Biochemist: A phenylalanine on one of the target's helices sits at the centre of this site. The target is a ChbG/HpnK family deacetylase from Enterococcaceae, and the binder is a nanobody, numbered sequentially rather than by an antibody scheme.

Target: MMHCIKKRFQMKAEHYLIVSADDFGLVPSVTEGIIEGLSNGCITETNYIATSDYCVEAARLAKINQINHMGIHLNLEIGRSCYNGSKLPNEIMIVGTSEYYEWVEKEFFAQCEYLLNQGLILTHLTYHKNIIIDYKMADIIIKIAQFYDVPIRRVTDERLNTYLTNAGIKMPDKRISNVVGIDYSINYLYESLKISNGNNSSVVEVICHPGYLSEELSKVSSLDTSRLKELKLFTDLQTICMIRKEGYKLKNYSILGEK

Starting binder: EVQLVESGGGLVQPGGSLTLSCAASGFTSGIRLMAWYRQAPGKKRELVAGVSRGGVTHYMDSVKGRFTISRDNAKNSVYLQMNSLRAEDTAVYYCAAFNVNGEETLYWGQGTLVTVSS

Structure prediction before any mutation:
């Protein structure tokens, strides 16, 4: 009787890892690398750039490869505005003005709608670079996330994360990304993934930028050889084994929508 | 099977009004987002207005202040009140239902034609 009660009283904590590849559709070689990581590696999510010259072909390739669900990678600097077709970044508007925030809201909604127009399924919001830096930007994200009823990627400012969660927006408990100048290695991931509170279930997002090299990539991104290293890292059996050994189950953002 | 059935389209003079209705059936759970899209000849289908289950709305700029979206969650129905109609509002209007569950999460109606002309 006592051992049965103890087993029923003990709840097993579950630890989930989302491995999220940014920049889907940036250039064909990045798109191809992300598809490789989704198909043959431990990458579990990707995030669509709706503003690039290659985004339509990327969406076609995603559907061919049975990748129908993805996040939007909200951005203000790559390609052309989904709202009005103008070149990004917007050099006319002054950041921090009411006109700027009104335009950002329209632009972010337009990027989400562009993803849906490609026949893809929007599951969550992410950001190209650290663009959610104040409460007005956070208010825009709340409106979009509530409208589509989707979770978001955790932002870098913990005060804004508290503000967002107080508004009822779901997000991972922790985010892990590379830092400029730090080798994004299996050891770095191991140290970052250590479970500090084994009694509570958790959802952790690892952000990566995998891809193959190409001339198109070198014209638009300084992240080129690092992308190939990250693709190799997240397709390496040692990485997959380490993730499982640390007690994580690989999931996509749907784990946050189940609540 | 999921079905979305639109009604309320027709011919109207500029400055006139129409109400579009859409009834959804075949959903096993509540619909998270209901929306109206439109497609004018030679253009891509675009969001006109939407409303979440929680009442959060979004409107395209050209219809803001003229169109009002509403929904009845108990009937799984969405309505678009269109006032001060303009020639550029002429399009086929499509009801859409968005749900993040399952393989296919965006469902479309057959469309209802709205023509704004003298």
């Amino acid at each position: 009787m006592m051992h049965c009660i103890k087993k029923r009283f003990q709840m097993k904590a579950e630890h989930y890892l989302i491995v999220s590849a940014d920049d889907f559709g940036l250039v064909p070689s990045v798109t191809e690398g992300i598809i490789e990581g989704l198909s043959n590696g431990c990458i579990t999510e990707t995030n669509y750039i709706a503003t690039s010259d290659y985004c339509v072909e990327a969406a076609r390739l995603a559907k061919i490869n049975q990748i129908n669900h993805m996040g939007i990678h909200l951005n203000l600097e790559i390609g052309r505005s989904c709202y009005n077709g103008s070149k990004l970044p917007n050099e006319i508007m002054i950041v921090g003005t009411s006109e700027y925030y009104e335009w950002v809201e329209k632009e972010f909604f337009a990027q989400c709608e562009y993803l849906l127009n490609q026949g893809l399924i929007l599951t969550h919001l992410t950001y190209h670079k650290n663009i959610i830096i104040d409460y007005k930007m956070a208010d825009i994200i709340i409106k979009i996330a509530q409208f589509y009823d989707v979770p978001i990627r955790r932002v870098t400012d913990e005060r804004l994360n508290t503000y967002l969660t107080n508004a009822g927006i779901k997000m991972p408990d922790k985010r892990i990304s590379n830092v400029v100048g730090i080798d994004y290695s299996i050891n770095y991931l191991y140290e970052s993934l250590k479970i500090s509170n084994g009694n509570n279930s958790s959802v952790v997002e690892v952000i990566c930028h995998p891809g193959y090299l190409s001339e198109e990539l070198s014209k638009v991104s300084s992240l080129d050889t690092s992308r190939l290293k990250e693709l190799k890292l997240f397709t390496d059996l040692q990485t997959i084994c380490m993730i499982r050994k640390e007690g994580y189950k690989l999931k996509n953002y749907s784990i946050l929508g189940e609540k | 099977e999921v079905q979305l059935v639109e009604s309320g389209g027709g011919l109207v003079q500029p400055g006139g009004s129409l109400t579009l209705s859409c009834a959804a059936s075949g959903f096993t759970s509540g619909i998270r987002l209901m929306a109206w899209y439109r497609q004018a000849p030679g253009k891509k289908r675009e969001l006109v207005a939407g409303v979440s289950r929680g009442g959060v709305t979004h409107y395209m700029d050209s219809v803001k202040g003229r169109f009002t979206i509403s929904r009845d969650n108990a009937k799984n129905s969405v309505y678009l009140q269109m006032n001060s109609l303009r020639a550029e509002d002429t399009a086929v209007y499509y009801c859409a239902a968005f749900n993040v569950n399952g393989e296919e999460t965006l469902y479309w109606g057959q469309g209802t034609l709205v023509t704004v002309s003298s």

How do they meet?

Structural biologist: Every structure and outcome here is computed, not measured. The binder's Leu33, Leu47, Ser52, Val56 and His58 surround that residue, target Phe147. Binder Arg32 and Arg53 form salt bridges with target Asp149. From the binder's framework, Tyr37 hydrogen-bonds to target Glu113, Arg45 makes a backbone hydrogen bond with target Asn117, and Asp61 pairs with target Lys106.

Biochemist: With that as the incumbent, what is the verdict on V100F?

Structural biologist: Predicted neutral, so the incumbent stays. In CDR3, Val100 only grazes target Asp149. The larger ring also brushes target Gly257 but finds no firm packing.

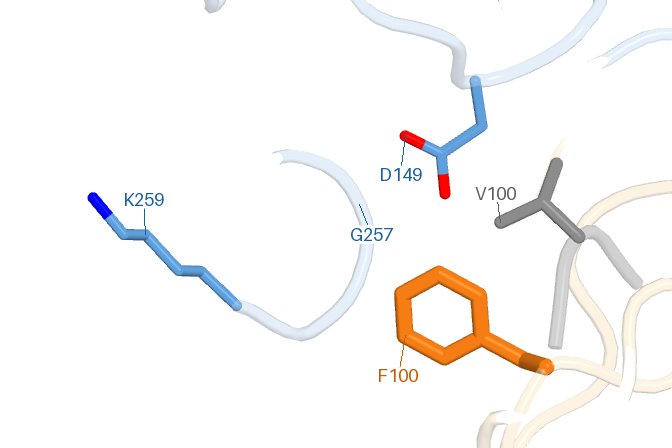
V100F near target Asp149, Gly257 and Lys259, with the old side chain gray, the new one orange and target residues blue. Only one of the repeated predictions is pictured each time, with dashes for its possible hydrogen bonds; the text goes by what most predictions agree on, which may be fewer bonds.

Biochemist: Is L33H with V56I an improvement or a regression?

Structural biologist: A large predicted regression. CDR1's Leu33 rests against target Phe147 and Tyr148, and CDR2's Val56 against Phe147. The variant has no reliable pose. A polar histidine may suit that aromatic patch poorly, though isoleucine could also crowd it.

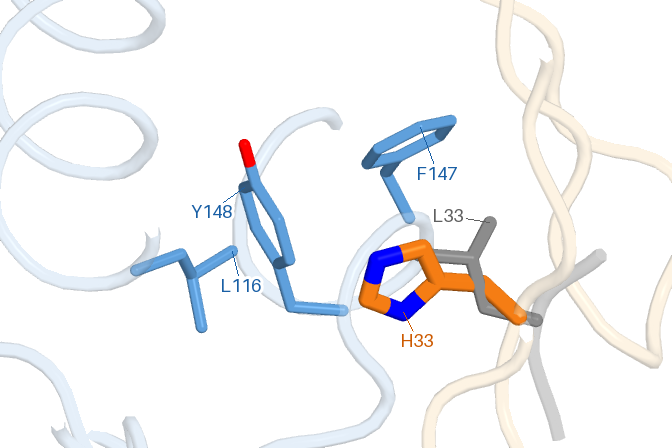
L33H beside target Leu116, Phe147 and Tyr148.

Biochemist: Evaluate the effect of R32K, R53P and T105E on affinity.

Structural biologist: Predicted affinity decreases. Both arginines that pair with target Asp149 are replaced, while Thr105 in CDR3 only skims target Ile121. I suspect weakened charge pairing, but the new contacts are uncertain and the three changes can't be separated.

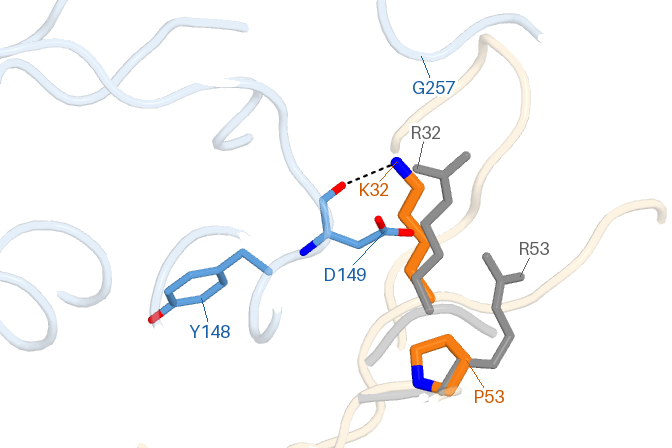
R32K and R53P with target Tyr148, Asp149 and Gly257.

Biochemist: Up, down or flat: binding after G50I?

Structural biologist: Sharply down, as modelled. Gly50 in CDR2 lies just within reach of target Phe147. With isoleucine the binder can't be placed confidently, perhaps because a branched side chain takes space the ring needs.

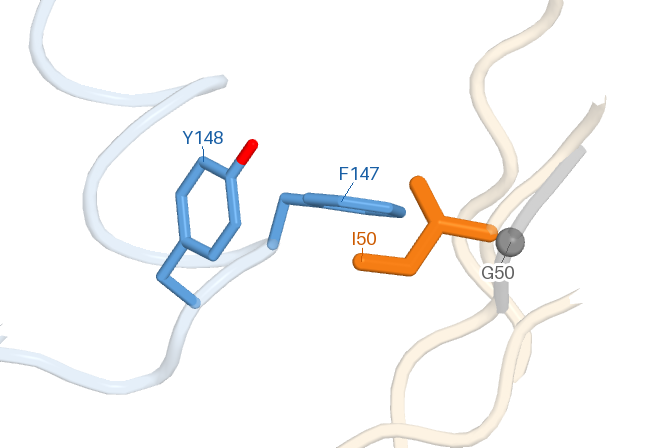
G50I overlaid on the earlier pose, with target Phe147 and Tyr148.

Biochemist: Is binding worse or better with R32T and G50V?

Structural biologist: Much worse, by prediction, and the pose is unresolved. Threonine can't reproduce Arg32's salt bridge to target Asp149, and valine adds bulk beside target Phe147. Either could be responsible.

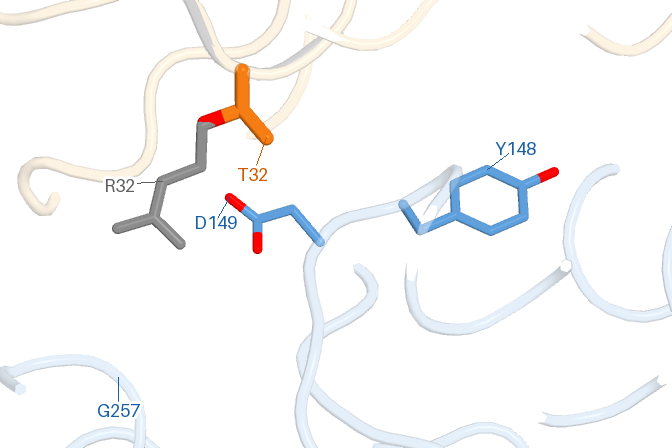
R32T overlaid on the earlier pose, with target Tyr148, Asp149 and Gly257.

Biochemist: Verdict on L33W with G50L?

Structural biologist: Predicted to be strongly detrimental. Binder Leu33 and Gly50 both border target Phe147, so enlarging them together plausibly overfills that space. There is no dependable pose to confirm it.

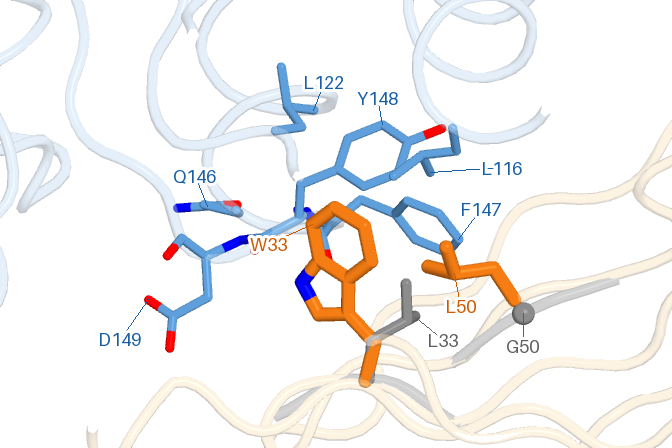
L33W and G50L overlaid on the earlier pose, near target Leu116, Phe147 and Tyr148.

Biochemist: Does R32Q with L106K improve on the incumbent or regress?

Structural biologist: It regresses badly in the prediction, with no settled pose. Glutamine lacks the charge Arg32 offers target Asp149. Lysine puts a charge where CDR3's Leu106 lightly meets the nonpolar target Leu116. Both may contribute.

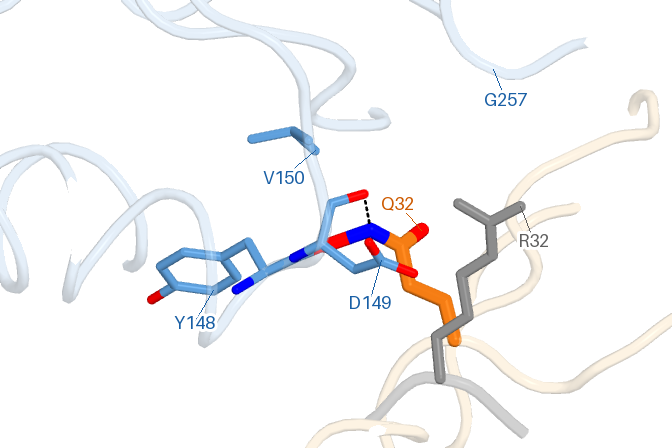
R32Q with target Tyr148, Asp149, Val150 and Gly257.

Biochemist: What do S52M and H58D do to affinity?

Structural biologist: Expected affinity falls steeply. In CDR2, Ser52 lies against target Phe147, and His58 against both Phe109 and Phe147. The new arrangement is uncertain, but burying a carboxylate against two aromatic rings is probably costly, and methionine may be too long.

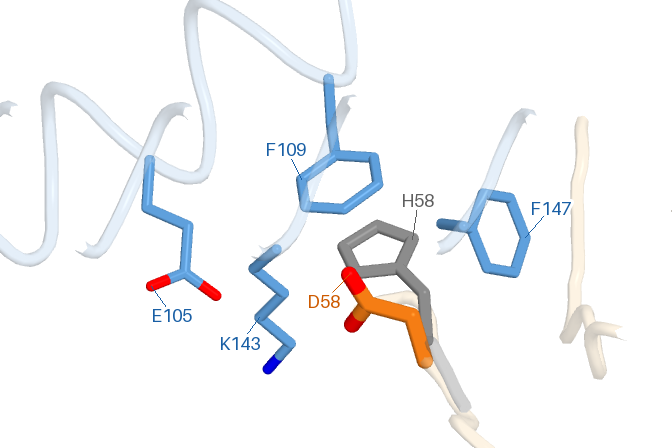
H58D overlaid on the earlier pose, with target Glu105, Phe109, Lys143 and Phe147.

Biochemist: Is binding up, down or flat after R53K?

Structural biologist: Flat, as computed, so the starting design remains the incumbent. Arg53's salt bridge from CDR2 to target Asp149 goes, lysine finds no lasting partner, and binder Ser52 loses its packing against target Phe147. That bridge therefore seems dispensable.

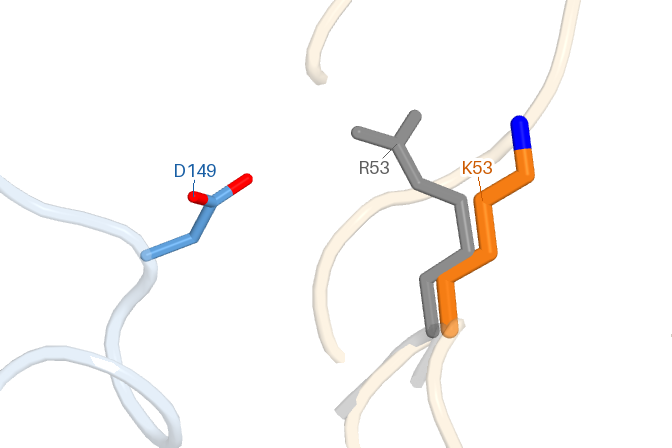
R53K beside target Asp149.

Biochemist: Worse or better with L33N and E104D?

Structural biologist: Predicted binding is far worse, without a trustworthy pose. Asparagine puts a polar amide where Leu33 covers target Phe147 and Tyr148. CDR3's Glu104 hardly reaches target Ile121, so I suspect the leucine's loss, though this pair doesn't isolate it.

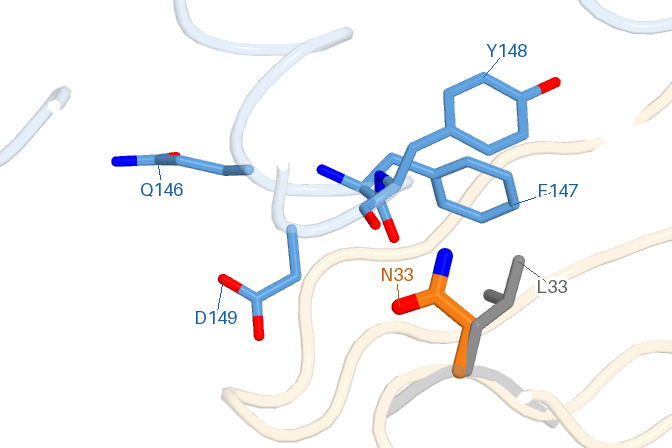
L33N overlaid on the earlier pose, with target Gln146, Phe147, Tyr148 and Asp149.

Biochemist: Your verdict on H58V with E103V?

Structural biologist: Highly detrimental in the prediction, and the contacts are unclear. Valine probably can't span target Phe109 and Phe147 as the flat ring of His58 does. The variant also removes the charge of CDR3's Glu103, which only brushes target His69.

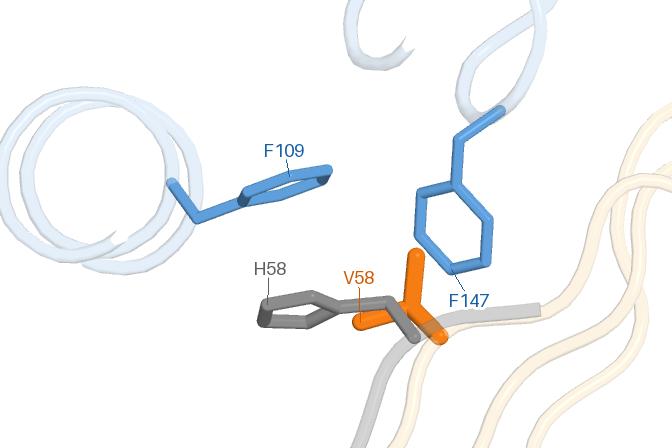
H58V with target Phe109 and Phe147.

Biochemist: Are S52L, T57L and H58L together an improvement or a regression?

Structural biologist: A severe regression, as modelled. All three CDR2 positions border target Phe147, although Thr57 merely skirts it and target Lys143. No convincing pose emerges, which suggests that hydrophobicity can't substitute for shape here.

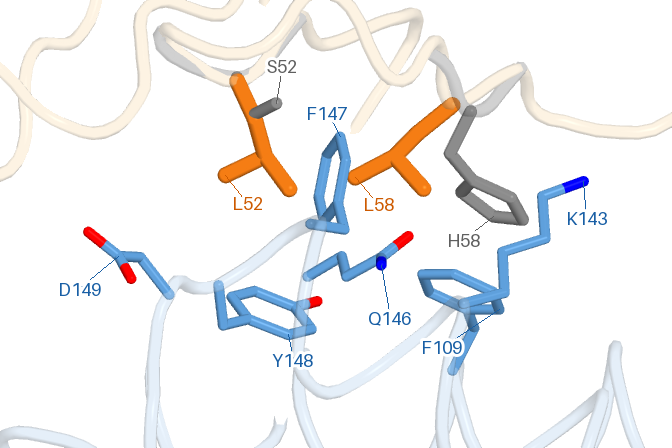
H58L and S52L overlaid on the earlier pose, near target Phe109, Lys143 and Phe147.

Biochemist: Evaluate V100F, E104R and T105S together.

Structural biologist: Predicted affinity increases, and this variant becomes the incumbent. Three marginal CDR3 residues give way to a real contact patch. Phe100 settles against target Ile121, Leu122 and Val150. Arg104 forms a salt bridge with target Glu45, makes a backbone hydrogen bond with target His69, and lies along His69, Thr123 and Ser254. Ser105 still only grazes target Ile121, while binder Arg32 gains a hydrogen bond to the backbone of target Gly257. V100F alone is neutral, so the gain seems to need at least one of its companions.

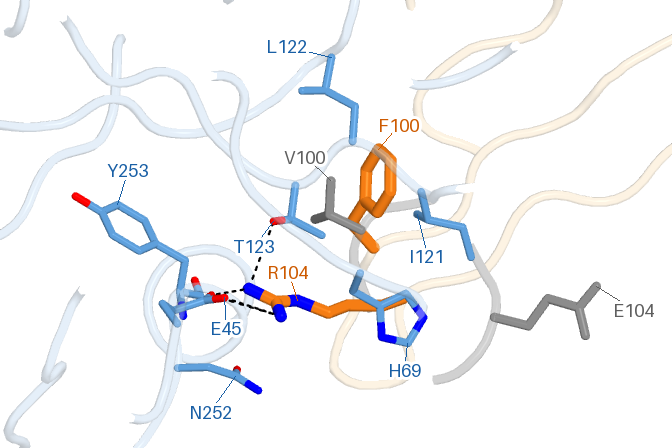
E104R and V100F in the new pose, with target Glu45, His69, Ile121, Leu122 and Thr123.

Biochemist: From there, up, down or flat after H58M and E103Y?

Structural biologist: Far down, by prediction. Met58 still meets target Phe109 and Phe147, and Tyr103 sits more firmly against target His69 than glutamate does. However, binder Arg104 loses its packing with His69, and Phe100 loses target Leu122 and Val150. Tyrosine may disturb its CDR3 neighbours, or methionine may fit less well than histidine.

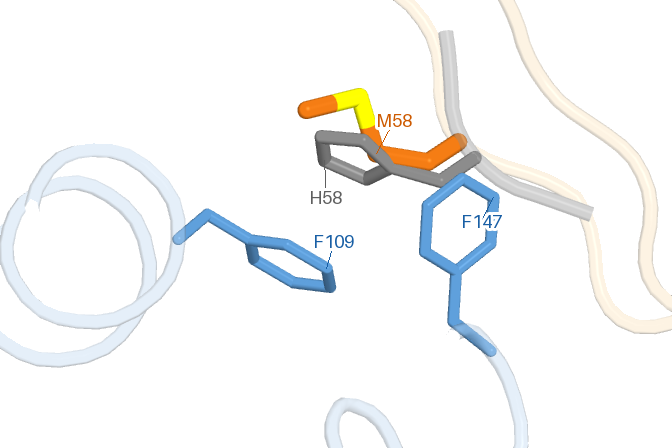
H58M with target Phe109 and Phe147.

Biochemist: Is binding worse or better with S52W, E103S and R104N?

Structural biologist: It is expected to be much worse, and no pose is reliable. Tryptophan may crowd target Phe147 where serine fits, and asparagine can't keep Arg104's salt bridge to target Glu45. Glu103 has only a faint contact with target His69 to lose.

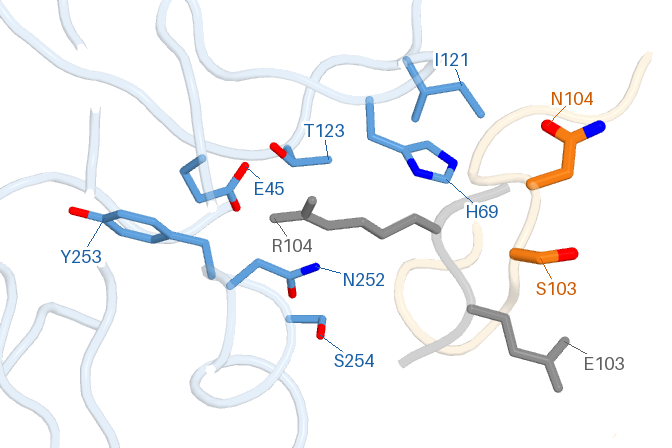
R104N and E103S overlaid on the earlier pose, near target Glu45, His69, Thr123 and Ser254.

Biochemist: Verdict on G50L with R104Y?

Structural biologist: Predicted beneficial, so both changes enter the incumbent. Tyr104 gives up arginine's links to target Glu45 and His69 but stays against Thr123 and Ser254. Where glycine scarcely meets target Phe147, Leu50 presses on Leu116, Phe147 and Tyr148, and the pose shifts. Binder Tyr37 leaves target Glu113 to hydrogen-bond with the backbone of Leu116. Binder Leu47 gains a backbone hydrogen bond with target Asn117, Phe100 reaches target Ser254, and Arg32 loses target Gly257. This variant alone can't tell us which change helps.

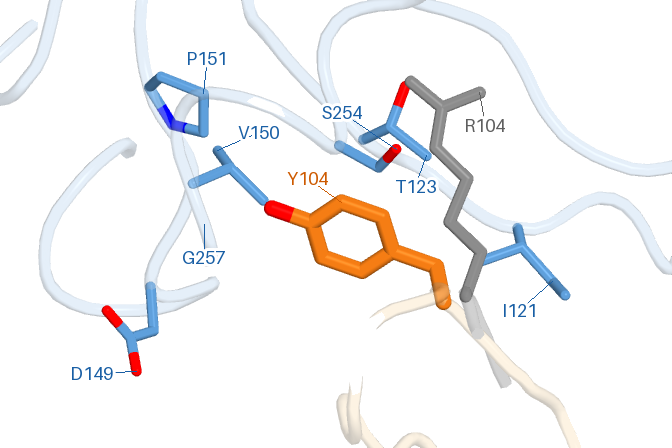
R104Y near target Ile121, Thr123, Pro151 and Ser254.

Biochemist: Is L50G an improvement or a regression over that incumbent?

Structural biologist: A predicted improvement, and it is kept. Leucine's packing disappears, leaving glycine just touching target Phe147. Binder Tyr37 returns to target Glu113 and Arg45 bonds with target Asn117, replacing the shifted hydrogen bonds, while binder Leu106 loses its packing with target Ile121. Leucine seems tolerable in this background, but at the cost of a better framework fit. With glycine restored, only R104Y separates this design from the Arg104 incumbent, so tyrosine earns the credit for that gain. The contacts don't clearly explain its advantage.

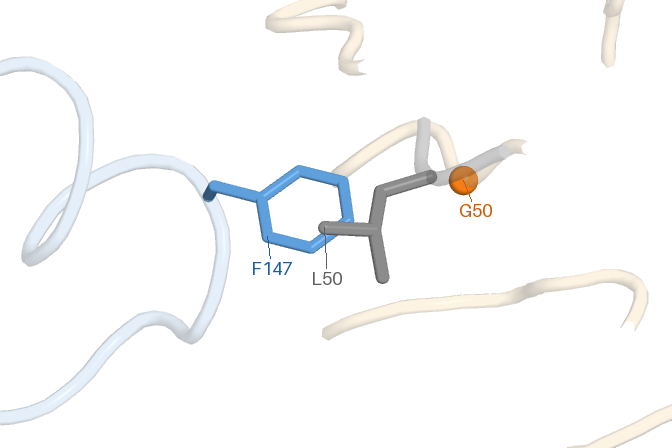
L50G in the new pose, beside target Phe147.

Biochemist: Which design ranks highest overall?

Structural biologist: That one, carrying V100F, E104Y and T105S relative to the start. Its predicted binding is far better than the starting design's, and its interface is confidently modelled.

Final binder: EVQLVESGGGLVQPGGSLTLSCAASGFTSGIRLMAWYRQAPGKKRELVAGVSRGGVTHYMDSVKGRFTISRDNAKNSVYLQMNSLRAEDTAVYYCAAFNFNGEYSLYWGQGTLVTVSS

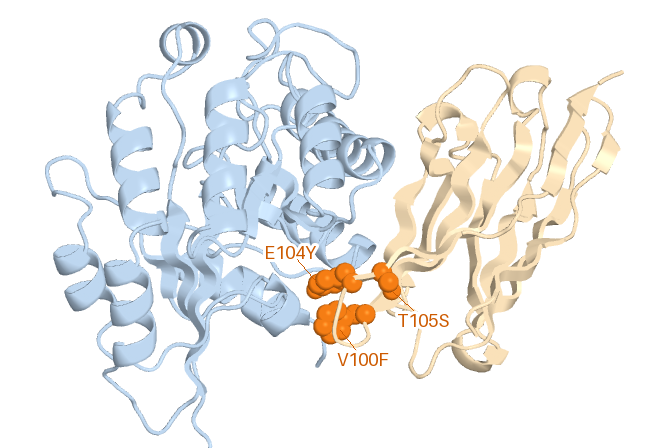
The whole final complex, with the target pale blue, the binder pale orange and side chains that differ from the start as orange spheres.

Biochemist: What does this target want from a binder?

Structural biologist: The predictions favor a close, uncrowded fit around target Phe147: nonpolar Leu33, Leu47 and Val56, a small Ser52, the ring of His58, and glycine at binder position 50. They favor keeping Arg32 against target Asp149, whereas Arg53 can become lysine. In the framework, they favor polar partners: Tyr37 for target Glu113, Arg45's backbone bond for target Asn117, and Asp61 for target Tyr83 and Lys106.

In CDR3 they favor aromatic side chains that extend the interface. Tyr104 lies on target Thr123 and Ser254 and makes a backbone hydrogen bond with His69. Phe100, neutral alone, ends up against target Ser254, Gly257 and Glu258, and the unchanged Phe98 covers target Leu116.

They disfavor bulk at binder position 50. Every variant replacing Arg32, Leu33, Ser52 or His58 also ranks lower, though always alongside other changes, so those individual preferences remain inferences.